Mutating a nanobody against a bacterial nucleoid-associated protein

The target is the nucleoid-associated protein UT28_C0001G0047: MLDKAKQLYDLQKKARAIQKELKETEVEAKAANGLVSVVFNGEQHIQEVVIDESLLKPENKRDLEKALQQCIAEAVSRVQALAAEKMKAIAGDLNIPGM

The starting nanobody is: QVQLQESGGGLVQAGGSLRLSCAASGNIHSISIMGWYRQAPGKERELVASIRRGGRAYYADSVKGRFTISRDNAKNTVYLQMNSLKPEDTAVYYCAATGPTIVPRGINLLGVIDYWGQGTQVTVSS

Co-folded model of the target and the binder:
Amino acid sequence: MLDKAKQLYDLQKKARAIQKELKETEVEAKAANGLVSVVFNGEQHIQEVVIDESLLKPENKRDLEKALQQCIAEAVSRVQALAAEKMKAIAGDLNIPGM
Amino acid sequence: QVQLQESGGGLVQAGGSLRLSCAASGNIHSISIMGWYRQAPGKERELVASIRRGGRAYYADSVKGRFTISRDNAKNTVYLQMNSLKPEDTAVYYCAATGPTIVPRGINLLGVIDYWGQGTQVTVSS
């Protein structure tokens, strides 16, 4: 039977490796037909925001605000799904029920 | 729906410089990452450098400090400035582009590239 301290050490090692992978993984979301985009890393840190110059006029303010809201919401949702998928793989390796 | 047109390859002596260009046309707003890959005879195609629309760039370790990738979004063109060229940089250089994806930084993206250029030969003589 494996020692509990060794099992905890192995789990911490796997969790650190996944955290490093998530930090280095990037997720992009686009809106406004590709004229607005945002990039987050797997730890939900924003990396890049791009707005096409054609949207940089006062009459486009509302459309730009909606596009940014859509981009950010989509990127966060995809990052959260990615993180959950990685943690599910760890739970499966350790035979953890419920996940 | 995206076409990539490369230019700027050629023959250069070791220590010299070349600048590659890749112009994108067609459905350019679907492109998120553009970059350069190279393939030497008998070797697998490898990532050289890539750049996102916002200008964030990645470089293979073998070219860091010598090569600079840049992007002109108004012209939909990506450039690779290659300085301090070595004979081992000899290869066919391919422009590549892909759309939005989940991308680990620093990983070779060969399996997710949507569009390739025809390639341009770079030969570095000693």

The site centers on acidic strands of the target that carry Glu26, Glu28 and Glu48, with helices alongside. The nanobody's CDR1 loop meets target Lys30, CDR2 lies against Glu48, and CDR3 runs along target residues 24 to 30. Numbering is sequential along each chain, rather than by an antibody scheme.

All structures and binding effects here are predicted by computation, not measured. Each round mutates the working design, the best nanobody so far; the target never changes.

Round 1 mutates Ser32 to Gly, Arg53 to Gln, Arg56 to Ser and Ile102 to Glu. Relative to the starting design, this is predicted to disfavor complex formation. Ser32 originally hydrogen-bonds to target Glu28 and Lys30, and Ile102 rests on target Val27. The variant cannot be placed reliably, but losing a hydroxyl and bringing a carboxylate to an acidic surface are plausible costs.

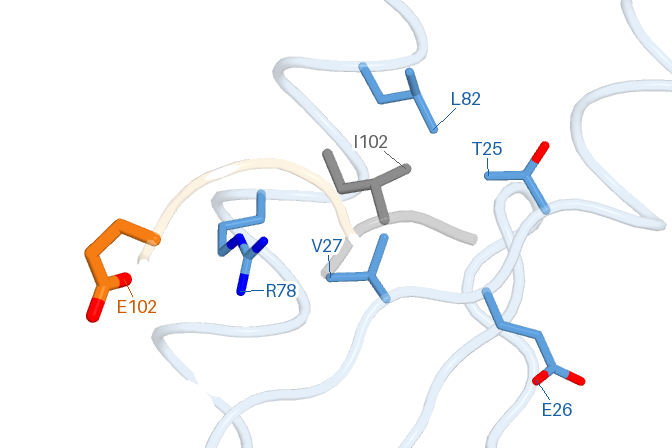
Ile102 to Glu is overlaid on the earlier pose near target Val27 and Leu82, with the old side chain gray, the new one orange and target residues blue. The close-ups each come from a single predicted structure, whose polar contacts are dashed; only those that persist from model to model count as bonds in the text.

Round 2 changes Arg53 to Thr, Arg56 to Val, Pro100 to Tyr and Ile102 to Phe, yielding a binder expected to grip less firmly than the working design. Pro100 and Ile102 lie against target Lys30 and Val27, respectively. Aromatic rings may fit poorly there, though the new contacts are uncertain.

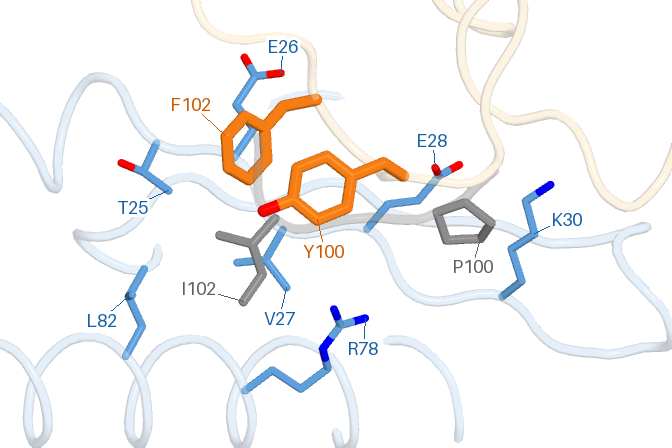
Ile102 to Phe and Pro100 to Tyr are overlaid on the earlier pose near target Val27 and Lys30.

The round 3 variant, with Gly54 to Asp, Arg56 to Tyr and Pro100 to Leu, should by prediction bind less tightly than the working design. The Gly54 backbone hydrogen-bonds to target Glu48, so aspartate here could repel that partner. No dependable pose is available to confirm this.

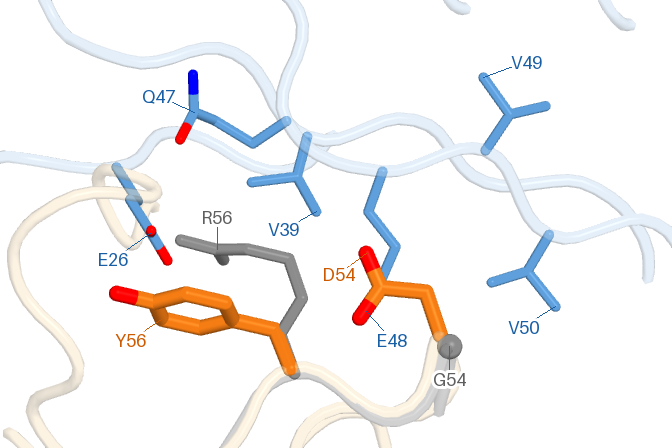
Arg56 to Tyr and Gly54 to Asp are overlaid on the earlier pose near target Glu26 and Glu48.

Round 4 examines Arg52 to His, Arg56 to Lys and Thr101 to Asp, and the computed result is a loss of binding. Arg52 forms salt bridges with target Glu26 and Glu28, which a shorter, mostly neutral histidine would struggle to keep. Asp101 may add repulsion, although the variant's placement is unresolved.

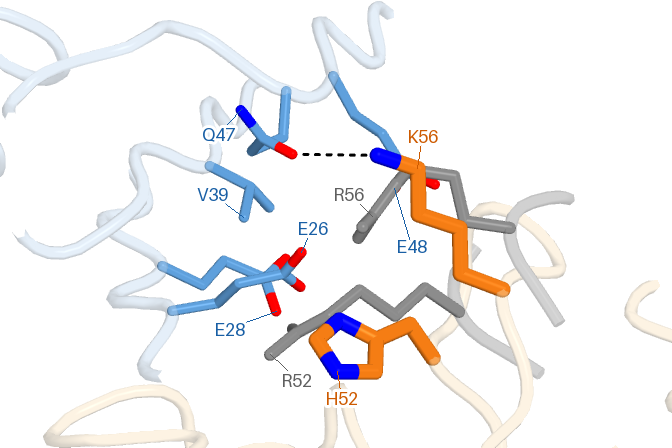
Arg56 to Lys and Arg52 to His appear with target Glu26, Glu28 and Glu48.

In round 5, Gly54 to Asn, Ile102 to Val and Arg105 to Leu seem, in the model, to disfavor complex formation. Arg105 pairs its backbone with target Glu24 and its charge with target Glu26. The new arrangement is unclear, but leucine cannot supply that salt bridge.

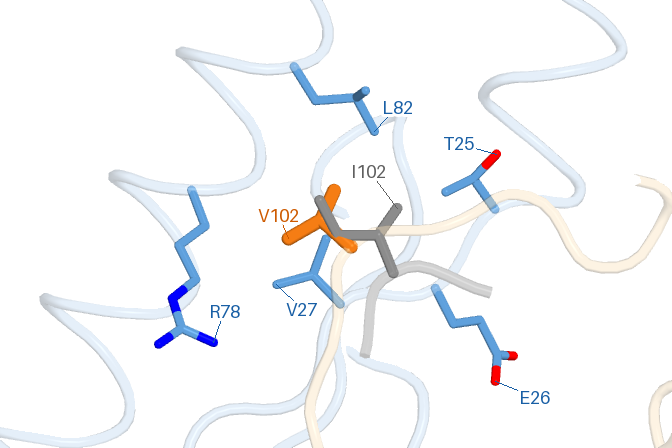
Ile102 to Val appears with target Thr25, Val27 and Leu82.

Round 6 combines Arg56 to Gln, Thr101 to Gly and Arg105 to Asn, yielding a weaker predicted grip. Both arginines form salt bridges with target Glu26, and neutral amides presumably forfeit that attraction. No trustworthy pose emerges, and the starting nanobody remains the working design.

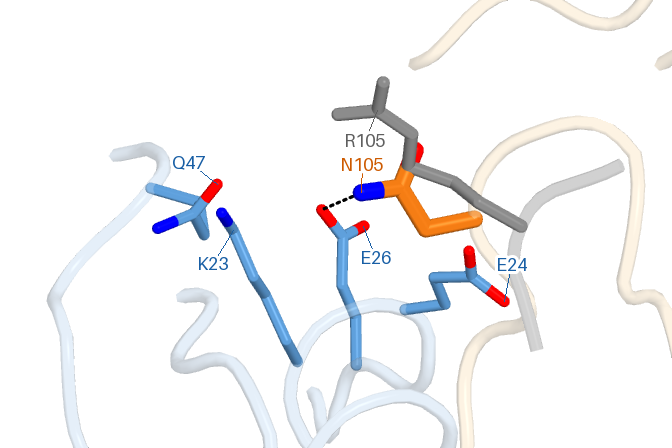
Arg105 to Asn is drawn with target Glu24 and Glu26.

The round 7 variant, with His29 to Tyr, Pro100 to Ala, Ile102 to Arg and Pro104 to Arg, is expected to bind far more tightly than the working design. Tyr29 keeps histidine's backbone hydrogen bond to target Lys30 and its packing against Leu35, while adding contact with target Gly34 and a hydrogen bond to Asp52. Ala100 gives up proline's contact with target Lys30.

Arg102 leaves target Val27 to lie along Thr25 and Leu82 and form a salt bridge with Glu85. Where Pro104 only grazed the surface, Arg104 packs against target Glu21 and Glu24 and pairs with the latter's charge, despite nearby target Lys20. Long, positive side chains appear to suit these acidic helices, although no single mutation can be credited. All four carry forward.

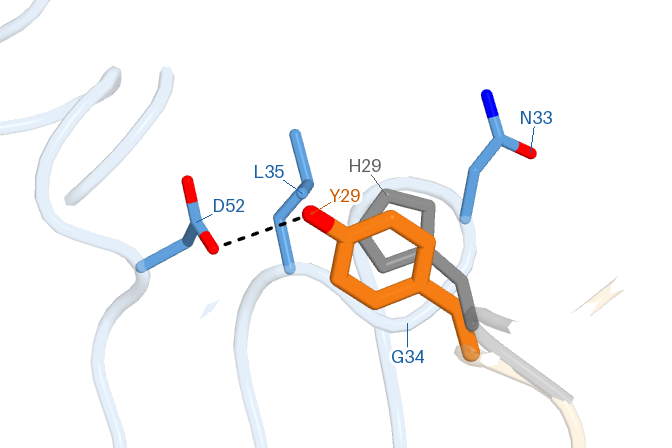
His29 to Tyr is drawn with target Gly34, Leu35 and Asp52.

Round 8 tests Ile31 to Phe, Gly54 to Ala and Gly55 to Gln, and the result is a loss in predicted binding. Position 31 loses its backbone hydrogen bond to target Lys30, and positions 54 and 55 lose theirs to target Glu48. That glutamate gains packing from Ala54 and a salt bridge from Arg56, apparently too little compensation. The glycines may permit a turn that aims the backbone at it.

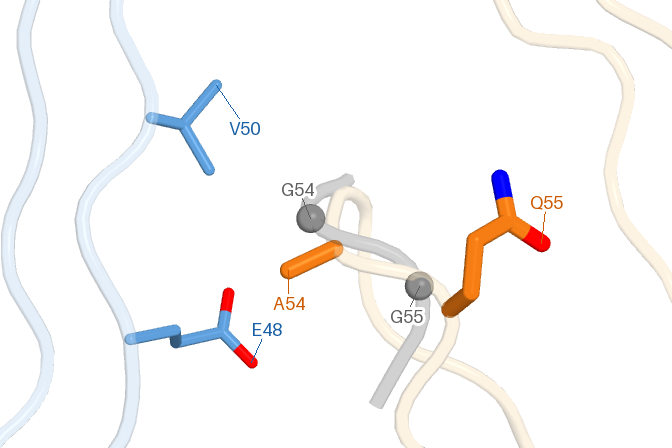
Gly54 to Ala and Gly55 to Gln appear with target Glu48 and Val50.

In round 9, Ile31 to Gly, Gly55 to Ala, Thr101 to Ala and Arg105 to Pro are predicted to strongly disfavor complex formation. The original residues make backbone hydrogen bonds to target Lys30, Glu48, Glu28 and Glu24, respectively. Proline lacks an amide hydrogen and could disrupt CDR3's backbone pairing, a conjecture given the variant's uncertain pose.

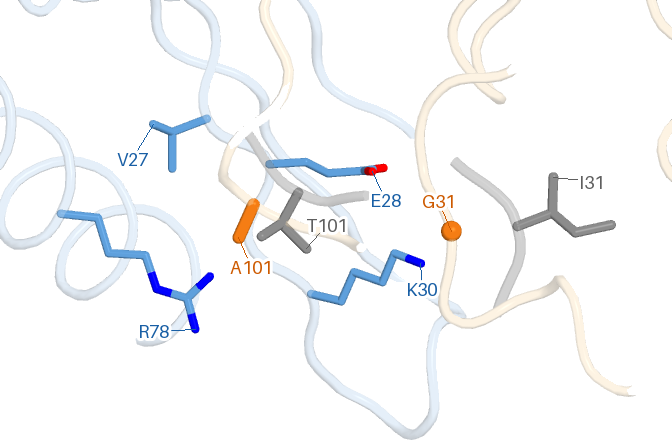
Thr101 to Ala and Ile31 to Gly appear with target Glu28 and Lys30.

Round 10 changes Tyr29 to Phe, Arg102 to Glu and Arg104 to Pro, yielding a binder modelled to grip less firmly. Phe29 preserves the ring's packing but, lacking a hydroxyl, drops the hydrogen bond to target Asp52. The salt bridges to target Glu85 and Glu24 disappear, as does the one from Arg105 to target Glu26. Any of these losses could contribute.

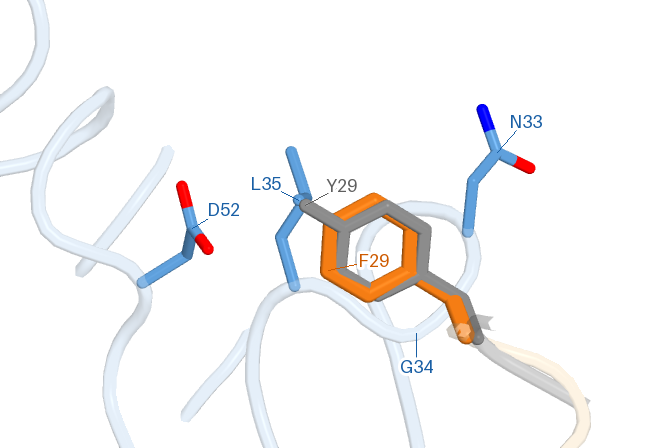
Tyr29 to Phe is shown with target Gly34, Leu35 and Asp52.

The round 11 variant, with Tyr29 to Leu, Ser30 to Gly, Thr101 to Arg and Arg105 to Lys, should by prediction bind much less tightly. Leu29 still touches target Leu35 but misses Gly34 and Asp52. Positions 30, 101 and 105 lose their backbone hydrogen bonds, and Lys105 makes no salt bridge to target Glu26. Extra positive charge apparently cannot replace a well-seated backbone.

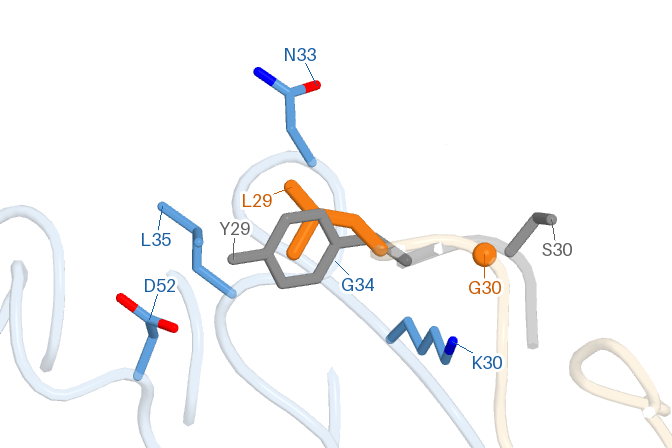
Tyr29 to Leu and Ser30 to Gly are shown with target Lys30, Leu35 and Asp52.

Round 12 examines Tyr29 to Ser, Ile31 to Leu, Gly55 to Ser and Arg105 to Lys, and computed binding shows a loss. Ser29 retains only its backbone bond to target Lys30, which Leu31 now merely brushes. Lys105 again lacks the salt bridge. However, Ser55 and Lys105 keep their backbone bonds to target Glu48 and Glu24, which may help make this loss milder than the preceding one.

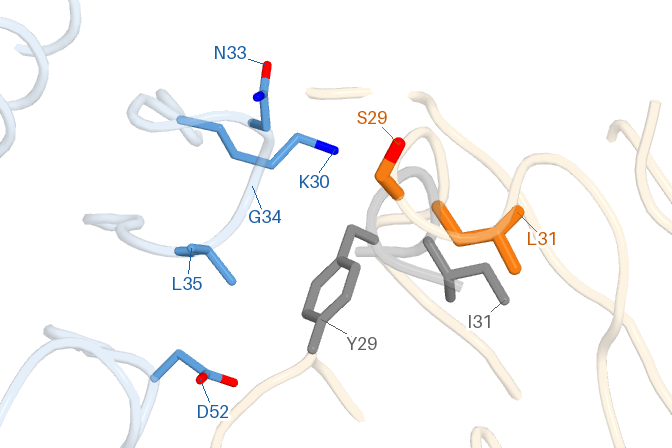
Tyr29 to Ser and Ile31 to Leu appear with target Lys30, Leu35 and Asp52.

In round 13, Tyr29 to Ile, Ser30 to Ala and Arg52 to Trp seem, in the model, to disfavor complex formation. Ile29 loses tyrosine's side-chain contacts, and Ala30 loses the backbone bond to target Lys30. Trp52 lies against target Glu26, Glu28 and Val39 and hydrogen-bonds to Glu26, but a neutral ring is probably a poor substitute for arginine's salt bridges.

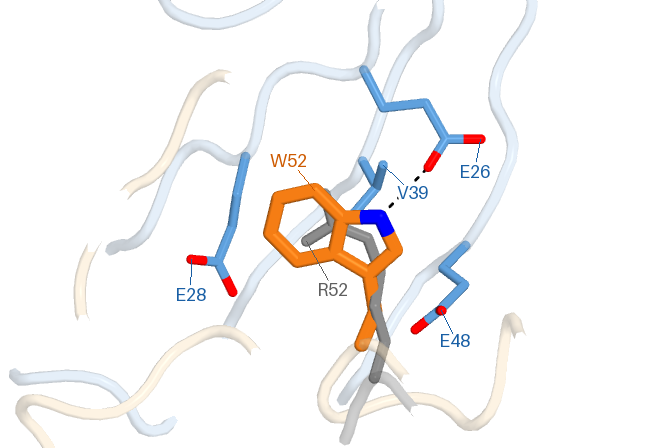
Arg52 to Trp is drawn with target Glu26, Glu28 and Val39.

Round 14 changes Arg56 to Ser, Asn108 to Asp and Val112 to Leu, yielding a binder predicted to grip more firmly. Ser56 surrenders the salt bridge to target Glu26 and the contacts with Gln47, but stays against target Glu48 and makes a backbone hydrogen bond to it. Positions 108 and 112 have no stable target contact before or after. A small residue may help the CDR2 turn settle, though the contacts do not fully explain the gain, and Ser56 also appears in the losing round 1 combination. All three mutations carry forward.

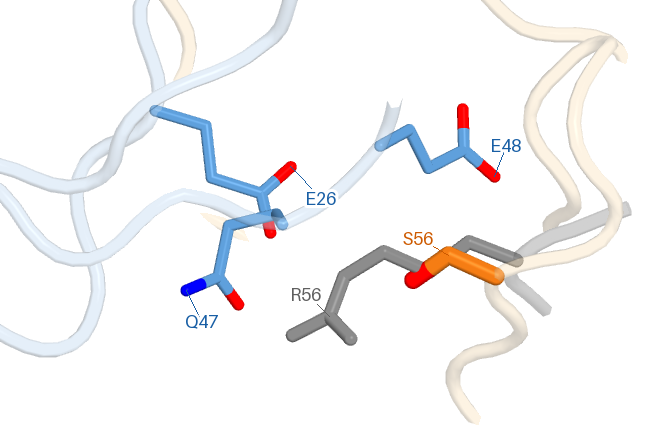
Arg56 to Ser is drawn with target Glu26, Gln47 and Glu48.

The round 15 variant, with Ser32 to Ala, Arg53 to Gly, Gly55 to Ala and Ser56 to Leu, is expected to bind far less tightly. It removes the hydroxyl that bonds to target Glu28 and the side chain that covers target Val50, while adding bulk beside target Glu48. Each could hurt, but the variant has no reliable pose to inspect.

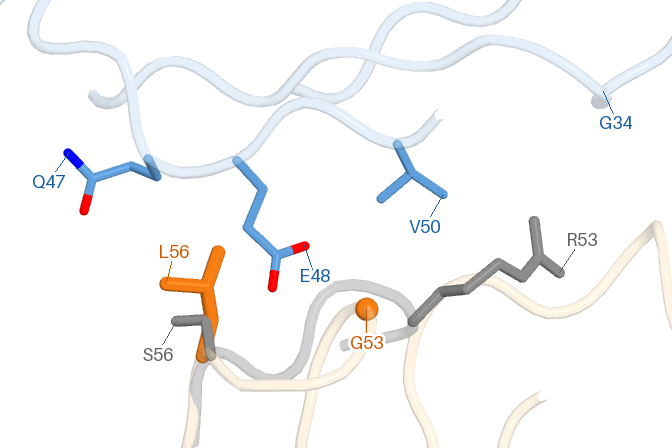
Arg53 to Gly and Ser56 to Leu are overlaid on the earlier pose near target Glu48 and Val50.

Round 16 tests Arg52 to Pro, Thr101 to Asn, Arg102 to Asn and Arg104 to Met, and the result is a large loss in predicted binding. The arginines pair with target Glu26, Glu85 and Glu24, respectively, while Thr101 hydrogen-bonds to target Glu28 and Arg78. The new geometry is undetermined, but stripping away so much complementary charge is a likely cause.

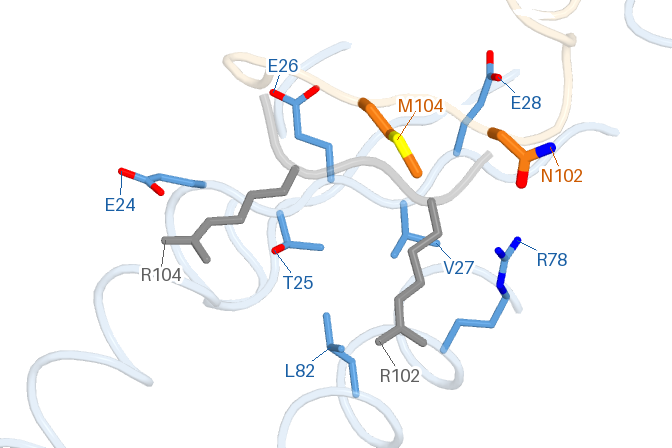
Arg104 to Met and Arg102 to Asn appear with target Glu24, Thr25 and Leu82.

The best design overall comes from round 14 and is predicted to bind far better than the start. It carries Tyr29, Ser56, Ala100, Arg102, Arg104, Asp108 and Leu112: QVQLQESGGGLVQAGGSLRLSCAASGNIYSISIMGWYRQAPGKERELVASIRRGGSAYYADSVKGRFTISRDNAKNTVYLQMNSLKPEDTAVYYCAATGATRVRRGIDLLGLIDYWGQGTQVTVSS

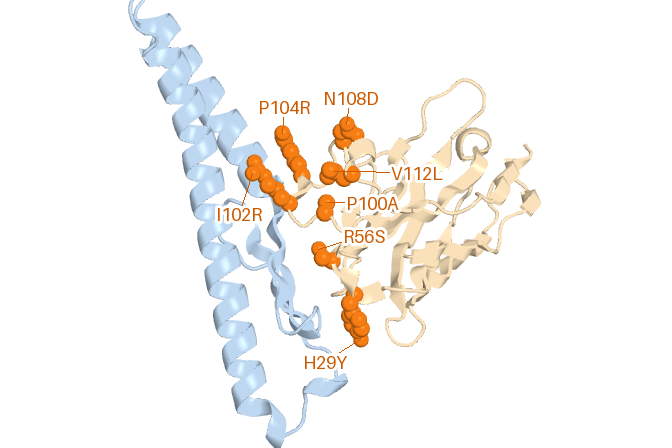
The whole final complex shows the target in pale blue and the binder in pale orange, with side chains that differ from the start as orange spheres.

Against this target, the predictions favor positive side chains on a closely paired backbone. Binder residues 101, 103 and 105 bond to the backbone of target Glu28, Glu26 and Glu24. Arginines at 52 and 105 engage target Glu26, while those at 102 and 104 reach target Glu85 and Glu24. Tyrosine at 29 offers both a ring for target Leu35 and a hydroxyl for Asp52. Ser32 bonds to target Glu28, Arg53 covers target Val50, and the compact Gly54, Gly55 and Ser56 turn holds target Glu48.

Because the mutations come in groups, the cautions are inferences. The predictions argue against enlarging the turn's glycines, placing acidic residues at 54, 101 or 102, replacing Tyr29, or exchanging the arginines at 52, 102, 104 and 105, even for lysine at 105.